# Tuning a minibinder against the PH domain of Rho guanine nucleotide exchange factor 6

The binder covered a largely hydrophobic patch of beta strands, bordered by loops and helices, on the PH domain of mouse Rho guanine nucleotide exchange factor 6. This 86-residue minibinder met the surface with its third and fourth helices. All structures and binding effects here came from computation rather than measurement.

Target sequence: DIKTLGNVIFMSQVVMQHGACEEKEERYFLLFSSVLIMLSASPRMSGFMYQGKIPIAGMVVNRLDEIEGSDCMFEITGSTVERIVVHCNNNQDFQEWMEQLNRLTK

Starting binder: GLLEIVKDIVKNKSPEEALRALEKLRRTGLYSYEELEATFRFLRSKYGELMRDGDGSSEGLQEKLFYIQAVFIIQEAFYDYLRRHQ

The predicted pose of the binder on its target:
């Protein structure tokens, strides 16, 4: 499945929240030209679990870092995805996510 | 054993060829639980090294992706093994 997606453009660990839910979930985001893949850590054996994907087509990305208390955060929305708030581990990752996602979505 | 074969595959094949060879090995079912565990540890350790020491280059990212995919293949081999031995 992942083999058909071409080269990975960027990946990092993030913390994400769905919609208005306060629950935070750790994920590994893997960015490809057509899709964003989301994985989680498997508690057993320290492997990986597939959690889902978000097509790049129709994706809307907005940075949230100008809001007090939202450093290194952005949101993903779109017609086919419930709002996701993403917290990057550091500013370097945040800047790279913004650069690559803006490039792919315009 | 499985581990030595996997190490040879990783060392000597391109990423695409290596993943194909790993899938073929998984499908054979010719491994013990201990062999799977050792192989999994090796692959996960390589991923860990890349997370600590890897660079942000495109080549580094593809190497990380390779090991994630390899870990998935061995995870599937564990599930295959458990189905055969329950």
């Amino acid at each position: 499945d992942i083999k058909t997606l071409g080269n990975v453009i960027f990946m990092s660990q993030v913390v994400m929240q769905h919609g208005a839910c306060e629950e935070k979930e750790e994920r590994y985001f893997l960015l490809f030209s057509s899709v964003l893949i989301m994985l989680s850590a498997s508690p057993r054996m320290s492997g990986f679990m597939y959690q889902g994907k978000i097509p790049i087509a129709g994706m809307v990305v907005n940075r949230l870092d100008e809001i007090e208390g939202s450093d290194c955060m952005f949101e993903i929305t779109g017609s086919t995805v419930e709002r996701i708030v993403v917290h990057c581990n550091n500013n370097q990752d945040f800047q790279e996510w913004m650069e690559q996602l803006n490039r792919l979505t315009k | 054993g499985l581990l030595e074969i996997v190490k040879d595959i990783v060392k000597n094949k391109s990423p695409e060829e290596a993943l194909r060879a790993l899938e073929k090995l998984r499908r054979t079912g010719l491994y013990s639980y201990e062999e799977l565990e050792a192989t999994f540890r090796f692959l996960r350790s390589k991923y860990g090294e890349l997370m600590r020491d890897g660079d942000g280059s495109s080549e580094g990212l593809q190497e990380k992706l390779f090991y994630i995919q390899a870990v998935f293949i061995i995870q599937e081999a564990f599930y295959d093994y458990l189905r055969r031995h329950q």

Each round made one edit to the reference, the best binder so far, beginning with the starting design.

## 1. Leucine 61 to tryptophan

On a quick pass, leucine 61 to tryptophan was predicted to hurt binding. Leu61, in the binder's fourth helix, rested against target Phe10. The variant had no reliable bound structure, perhaps because the broad indole ring needed too much room.

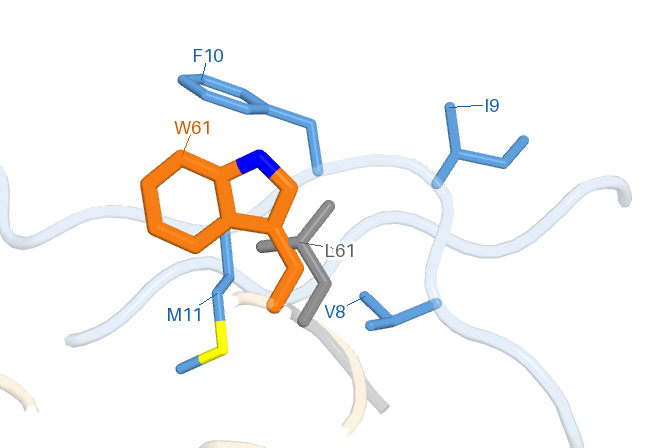
Leucine 61 (gray) to tryptophan (orange), with target Val8, Ile9, Phe10 and Met11 in blue. Dashes in these pictures mark polar contacts in a single prediction; the text counts only contacts that most of the models share.

## 2. Leucine 61 to isoleucine

With leucine 61 changed to isoleucine, the binder was expected to hold the target more loosely. It could not be placed with confidence. Isoleucine matches leucine in size but branches nearer the backbone, suggesting that shape mattered beside target Phe10.

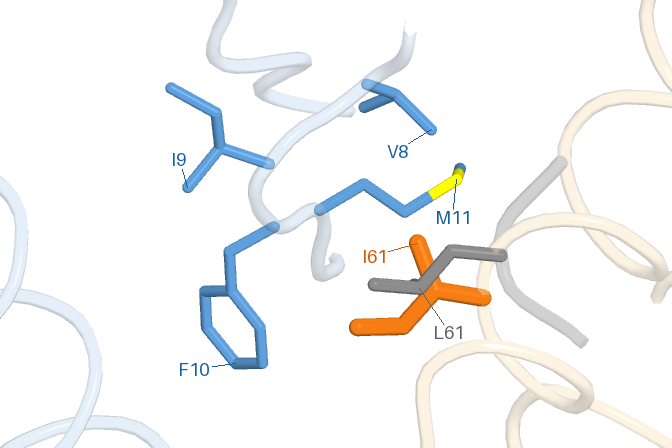
Leucine 61 to isoleucine, with target Val8 through Met11.

## 3. Glutamine 75 to tryptophan

Glutamine 75 to tryptophan probably impaired binding severely, according to the prediction. From the fourth helix, Gln75 touched target Gly47 and hydrogen-bonded to the backbone of target Phe48. Trading its amide for a bulky ring plausibly broke that bond, and the variant's placement was uncertain.

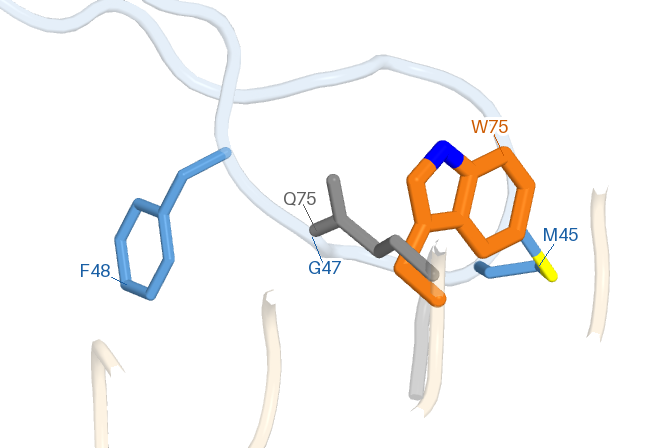
Glutamine 75 to tryptophan, overlaid on the reference pose, with target Met45, Gly47 and Phe48.

## 4. Leucine 61 to phenylalanine

The bottom line on leucine 61 to phenylalanine was far poorer predicted binding. Aromatic rings can pair well, but no dependable arrangement replaced leucine's contact with target Phe10. As with tryptophan, a rigid ring may have fitted badly.

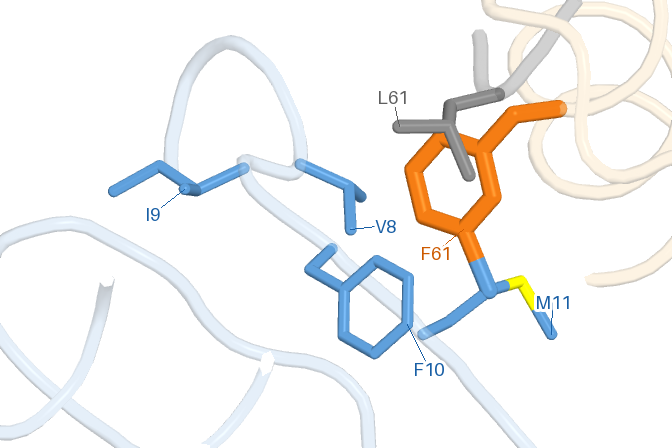
Leucine 61 to phenylalanine, with target Val8 through Met11.

## 5. Phenylalanine 72 to tryptophan

Modelling phenylalanine 72 to tryptophan gave greatly impaired binding. Phe72, in the fourth helix, lay against target Leu39, Phe48 and Met49. The larger ring may have overfilled this hydrophobic site, though the complex was too uncertain to tell. The starting design remained the reference.

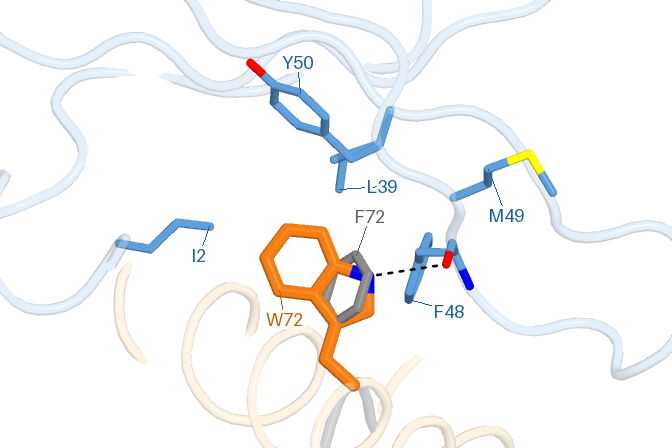
Phenylalanine 72 to tryptophan, with target Ile2, Leu39, Phe48, Met49 and Tyr50.

## 6. Phenylalanine 78 to isoleucine

The phenylalanine 78 to isoleucine variant was predicted to bind better. Both side chains reached from the fourth helix to Met45 in a target loop. Binder Phe40 and Arg44 lost their packing against target Ser46, as did binder Gln75 against target Gly47. A smaller aliphatic group may have suited the methionine, but the contacts alone did not explain the gain. This variant became the reference.

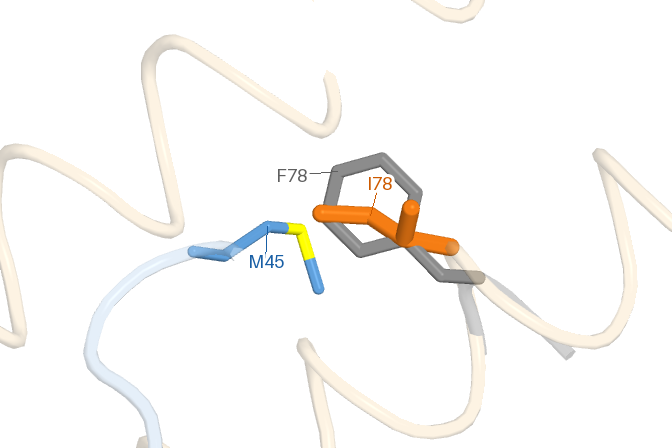
Phenylalanine 78 to isoleucine, with target Met45.

## 7. Glycine 56 to arginine

At first look, glycine 56 to arginine seemed to help modelled binding. Gly56, in a binder loop, had made no lasting contact with the target. Arginine reached target Phe10 and Gln92 and formed a salt bridge with target Asp93. Its length and positive charge apparently extended the interface onto a target helix, and the edit was kept.

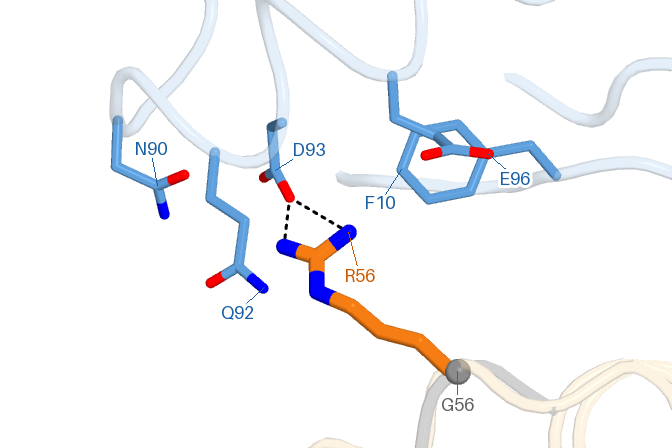
Glycine 56 to arginine, with target Phe10, Gln92 and Asp93.

## 8. Arginine 56 to leucine

Once arginine 56 was changed to leucine, the binder was predicted to bind more loosely. Leucine only grazed target Phe10 and Gln92 and could not form the salt bridge with target Asp93. This supported the idea that reach and charge mattered here, and Arg56 stayed.

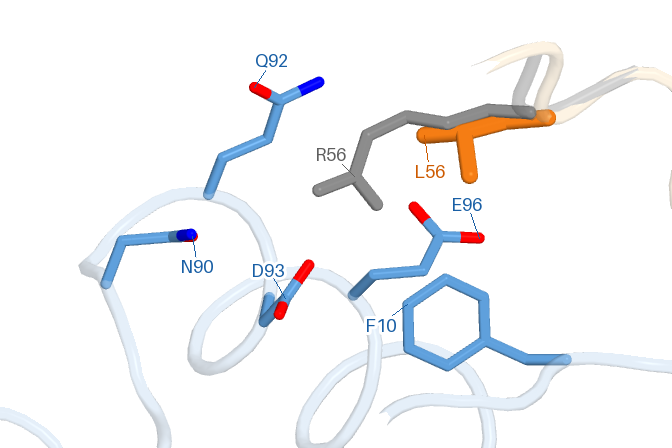
Arginine 56 to leucine, with target Phe10, Gln92 and Asp93.

## 9. Glutamine 75 to phenylalanine

Glutamine 75 to phenylalanine was expected to impair binding greatly. Phenylalanine's side chain cannot make glutamine's hydrogen bond to the backbone of target Phe48, and no trustworthy complex emerged. A ring smaller than tryptophan's was evidently no substitute for the amide either.

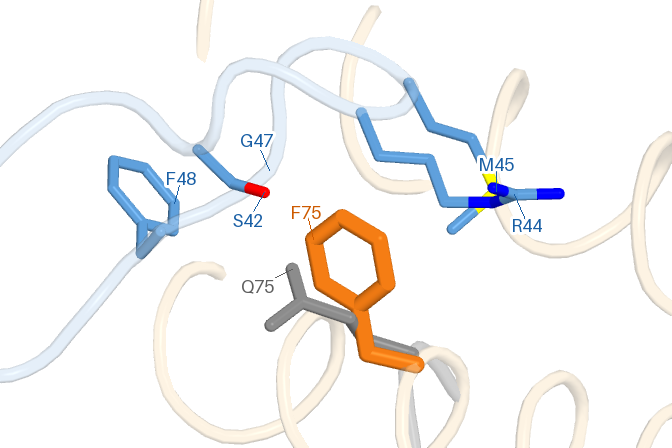
Glutamine 75 to phenylalanine, overlaid on the reference pose, with target Met45, Gly47 and Phe48.

## 10. Isoleucine 68 to glutamate

For isoleucine 68 to glutamate, the computed verdict was much poorer binding. Ile68, in the fourth helix, nestled against target Met11 and Phe48. Burying a carboxylate among nonpolar groups strips away its water without compensation, which may be why the variant found no convincing position on the target.

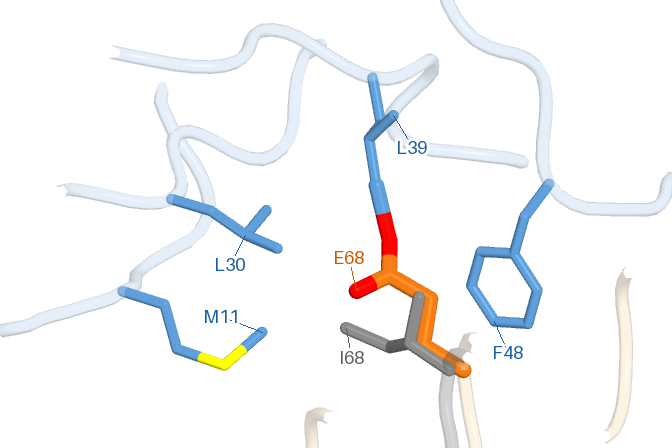
Isoleucine 68 to glutamate, with target Met11, Leu30, Leu39 and Phe48.

## 11. Glutamine 75 to asparagine

The prediction for glutamine 75 to asparagine was sharply impaired binding. Asparagine merely brushed target Met45 and Phe48, and the backbone hydrogen bond was gone. It carries the same amide on a chain one carbon shorter, so this position seemed to need glutamine's reach as well as its chemistry.

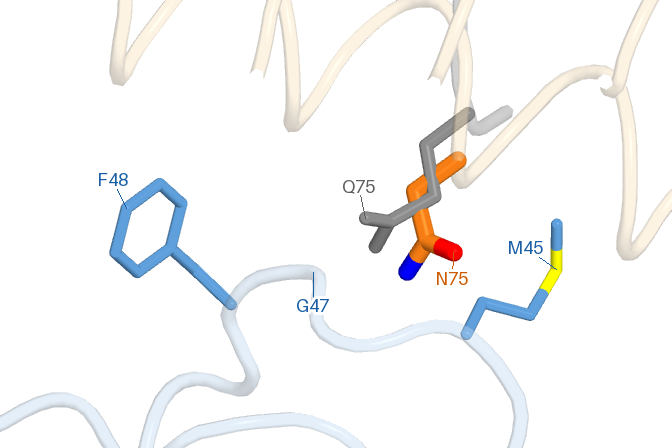
Glutamine 75 to asparagine, with target Met45, Gly47 and Phe48.

## 12. Glutamine 62 to leucine

The glutamine 62 to leucine variant was computed to bind far worse. Gln62, in the fourth helix, leaned on target Asn7 and hydrogen-bonded to the backbone of target Val8. Leucine's side chain cannot form that bond, a likely reason the bound structure became uncertain. The reference was still the design from round 7.

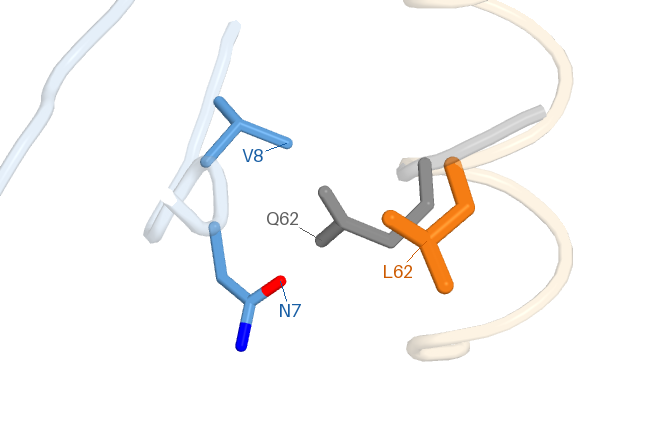
Glutamine 62 to leucine, with target Asn7 and Val8.

## 13. Tyrosine 47 to phenylalanine

A quick pass on tyrosine 47 to phenylalanine pointed to stronger predicted binding. This third-helix ring kept its contact with target Phe48 and added target Tyr28. Binder Met51 also reached target Tyr28, and binder Ile68 met target Leu30. Removing the hydroxyl may have let the ring settle into nonpolar surroundings. The edit joined the reference.

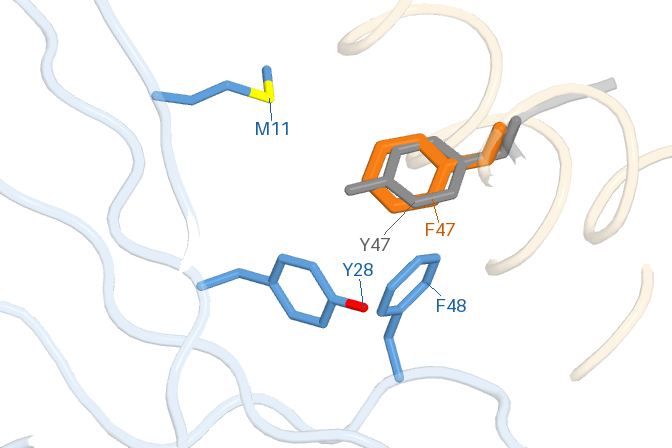
Tyrosine 47 to phenylalanine, with target Met11, Tyr28 and Phe48.

## 14. Phenylalanine 72 to valine

With phenylalanine 72 changed to valine, the binder was expected to bind much as before. Valine still touched target Phe48 but no longer target Leu39. Binder Gln69 lost its packing and backbone hydrogen bond with target Lys3, and binder Gln75 lost a regained contact with target Gly47. Position 72 seemed to tolerate shrinking better than growing, but the reference kept Phe72.

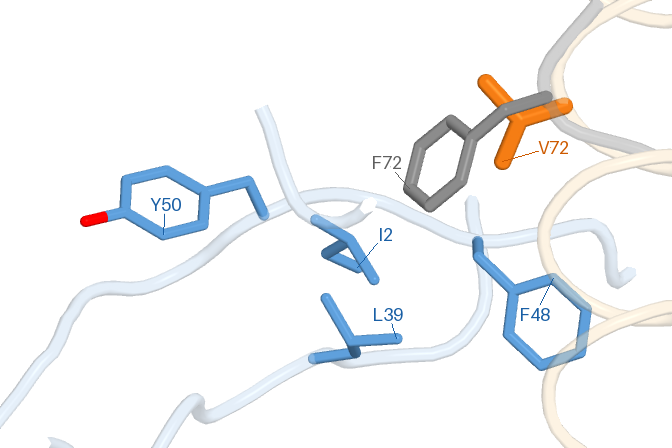
Phenylalanine 72 to valine, with target Ile2, Leu39, Phe48 and Tyr50.

## 15. Leucine 61 to glutamate

Leucine 61 to glutamate probably made little difference to binding, as modelled. Glutamate stayed against target Phe10 and hydrogen-bonded to the backbone of target Met11. Binder Phe47 gained contact with target Met11, and binder Met51 with target Met11 and Ser12, while binder Gln69 lost its packing against target Lys3. The gains may have offset the cost of placing a charge here. Leu61 was retained.

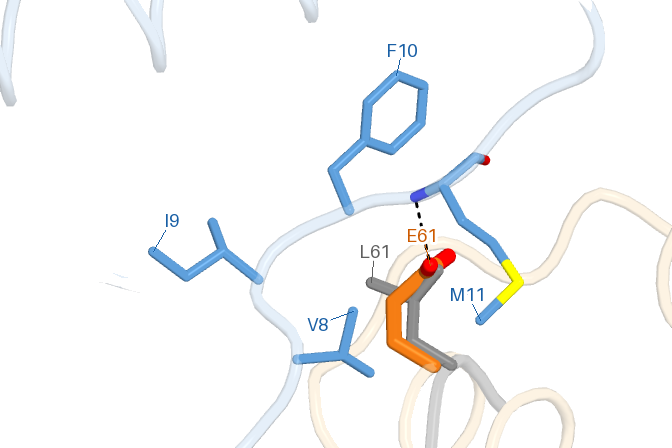
Leucine 61 to glutamate, with target Val8 through Met11.

## 16. Leucine 61 to arginine

The upshot of leucine 61 to arginine was poorer predicted binding. Arginine lay along target Ile9 and Phe10 and hydrogen-bonded to the former's backbone, but binder Ile68 lost touch with target Met11. The long side chain may have won local contacts at the expense of central packing, and the edit was dropped.

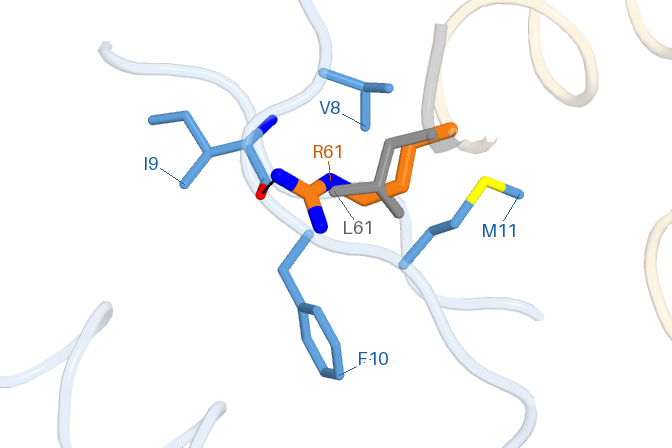
Leucine 61 to arginine, with target Val8 through Met11.

## 17. Phenylalanine 40 to leucine

Modelling phenylalanine 40 to leucine gave improved binding. This third-helix position kept its contact with target Met45 and exchanged target Gly47 for Ser46. Binder Phe47, Met51 and Ile68 gained target Met11, Ser12 and Leu39, respectively. Hydrogen bonds from binder Arg44 and Gln69 to the backbones of target Ser46 and Lys3 disappeared. Less bulk beside the target loop may have allowed closer packing across the strands. The variant became the reference.

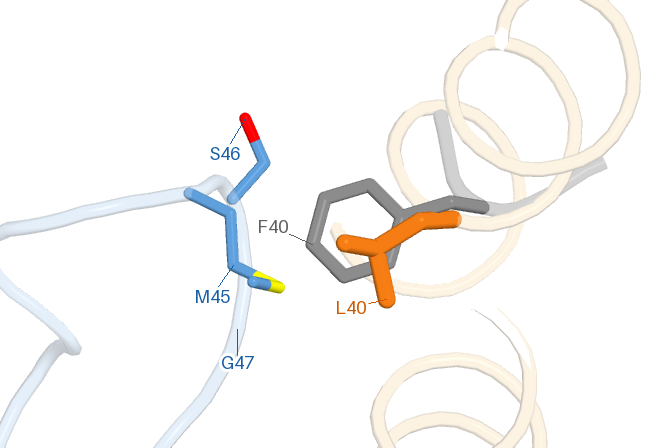
Phenylalanine 40 to leucine, with target Met45, Ser46 and Gly47.

## 18. Arginine 41 to histidine

The arginine 41 to histidine variant was predicted to bind about as well. Either residue at this third-helix position only skimmed target Ser46, so there was presumably little to gain or lose. Arg41 stayed.

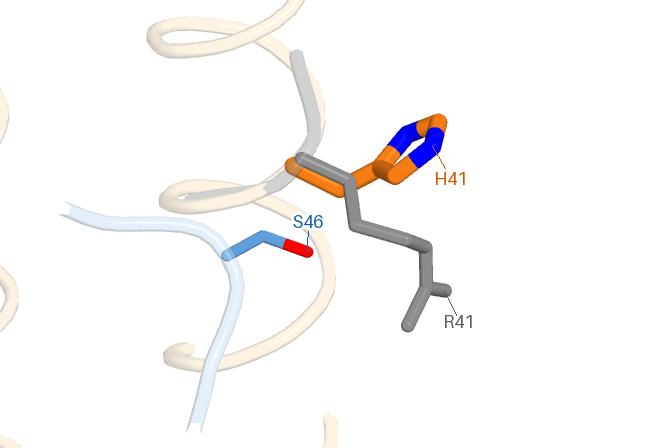
Arginine 41 to histidine, with target Ser46.

## The resulting design

The best design came from round 17 and was predicted to bind far better than the start. It combined phenylalanine 40 to leucine, tyrosine 47 to phenylalanine, glycine 56 to arginine and phenylalanine 78 to isoleucine, and its interface was modelled with confidence.

Final binder: GLLEIVKDIVKNKSPEEALRALEKLRRTGLYSYEELEATLRFLRSKFGELMRDGDRSSEGLQEKLFYIQAVFIIQEAIYDYLRRHQ

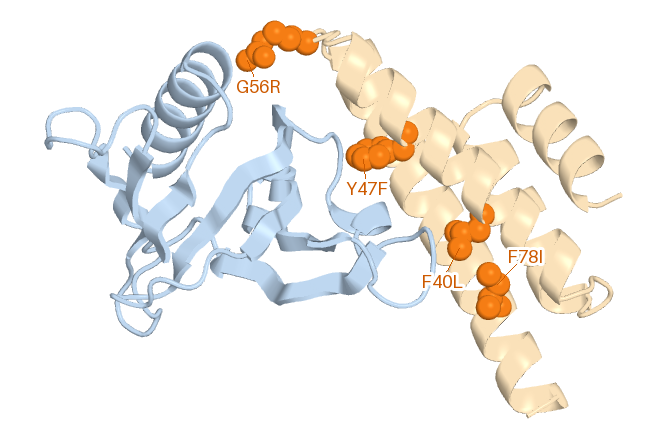
The final complex, with the target pale blue, the binder pale orange and side chains that differ from the start as orange spheres.

## What this target wants from a binder

The predictions favored a hydrophobic face on the binder's fourth helix, where Leu65, Ile68, Val71 and Phe72 together covered target residues including Val8, Met11, Leu39 and Phe48. Of these binder positions, only 68 and 72 were tested: isoleucine was much preferred to glutamate at 68, and 72 accepted phenylalanine or valine. Flanking that face, binder Gln62 and Gln75 hydrogen-bonded to the target backbone, and every replacement tried for them fared far worse.

Around this core, the predictions favored aliphatic side chains at binder positions 40 and 78 beside target Met45, phenylalanine at 47 against target Tyr28 and Phe48, and a long, positive side chain at 56 near target Asp93. Binder position 61 did best with leucine or glutamate, both moderate in size and unbranched next to the backbone.

By these predictions, the choices to avoid in the binder were rings, isoleucine or arginine at 61, a negative charge at 68, extra bulk at 72, and the loss of glutamine at 62 or 75.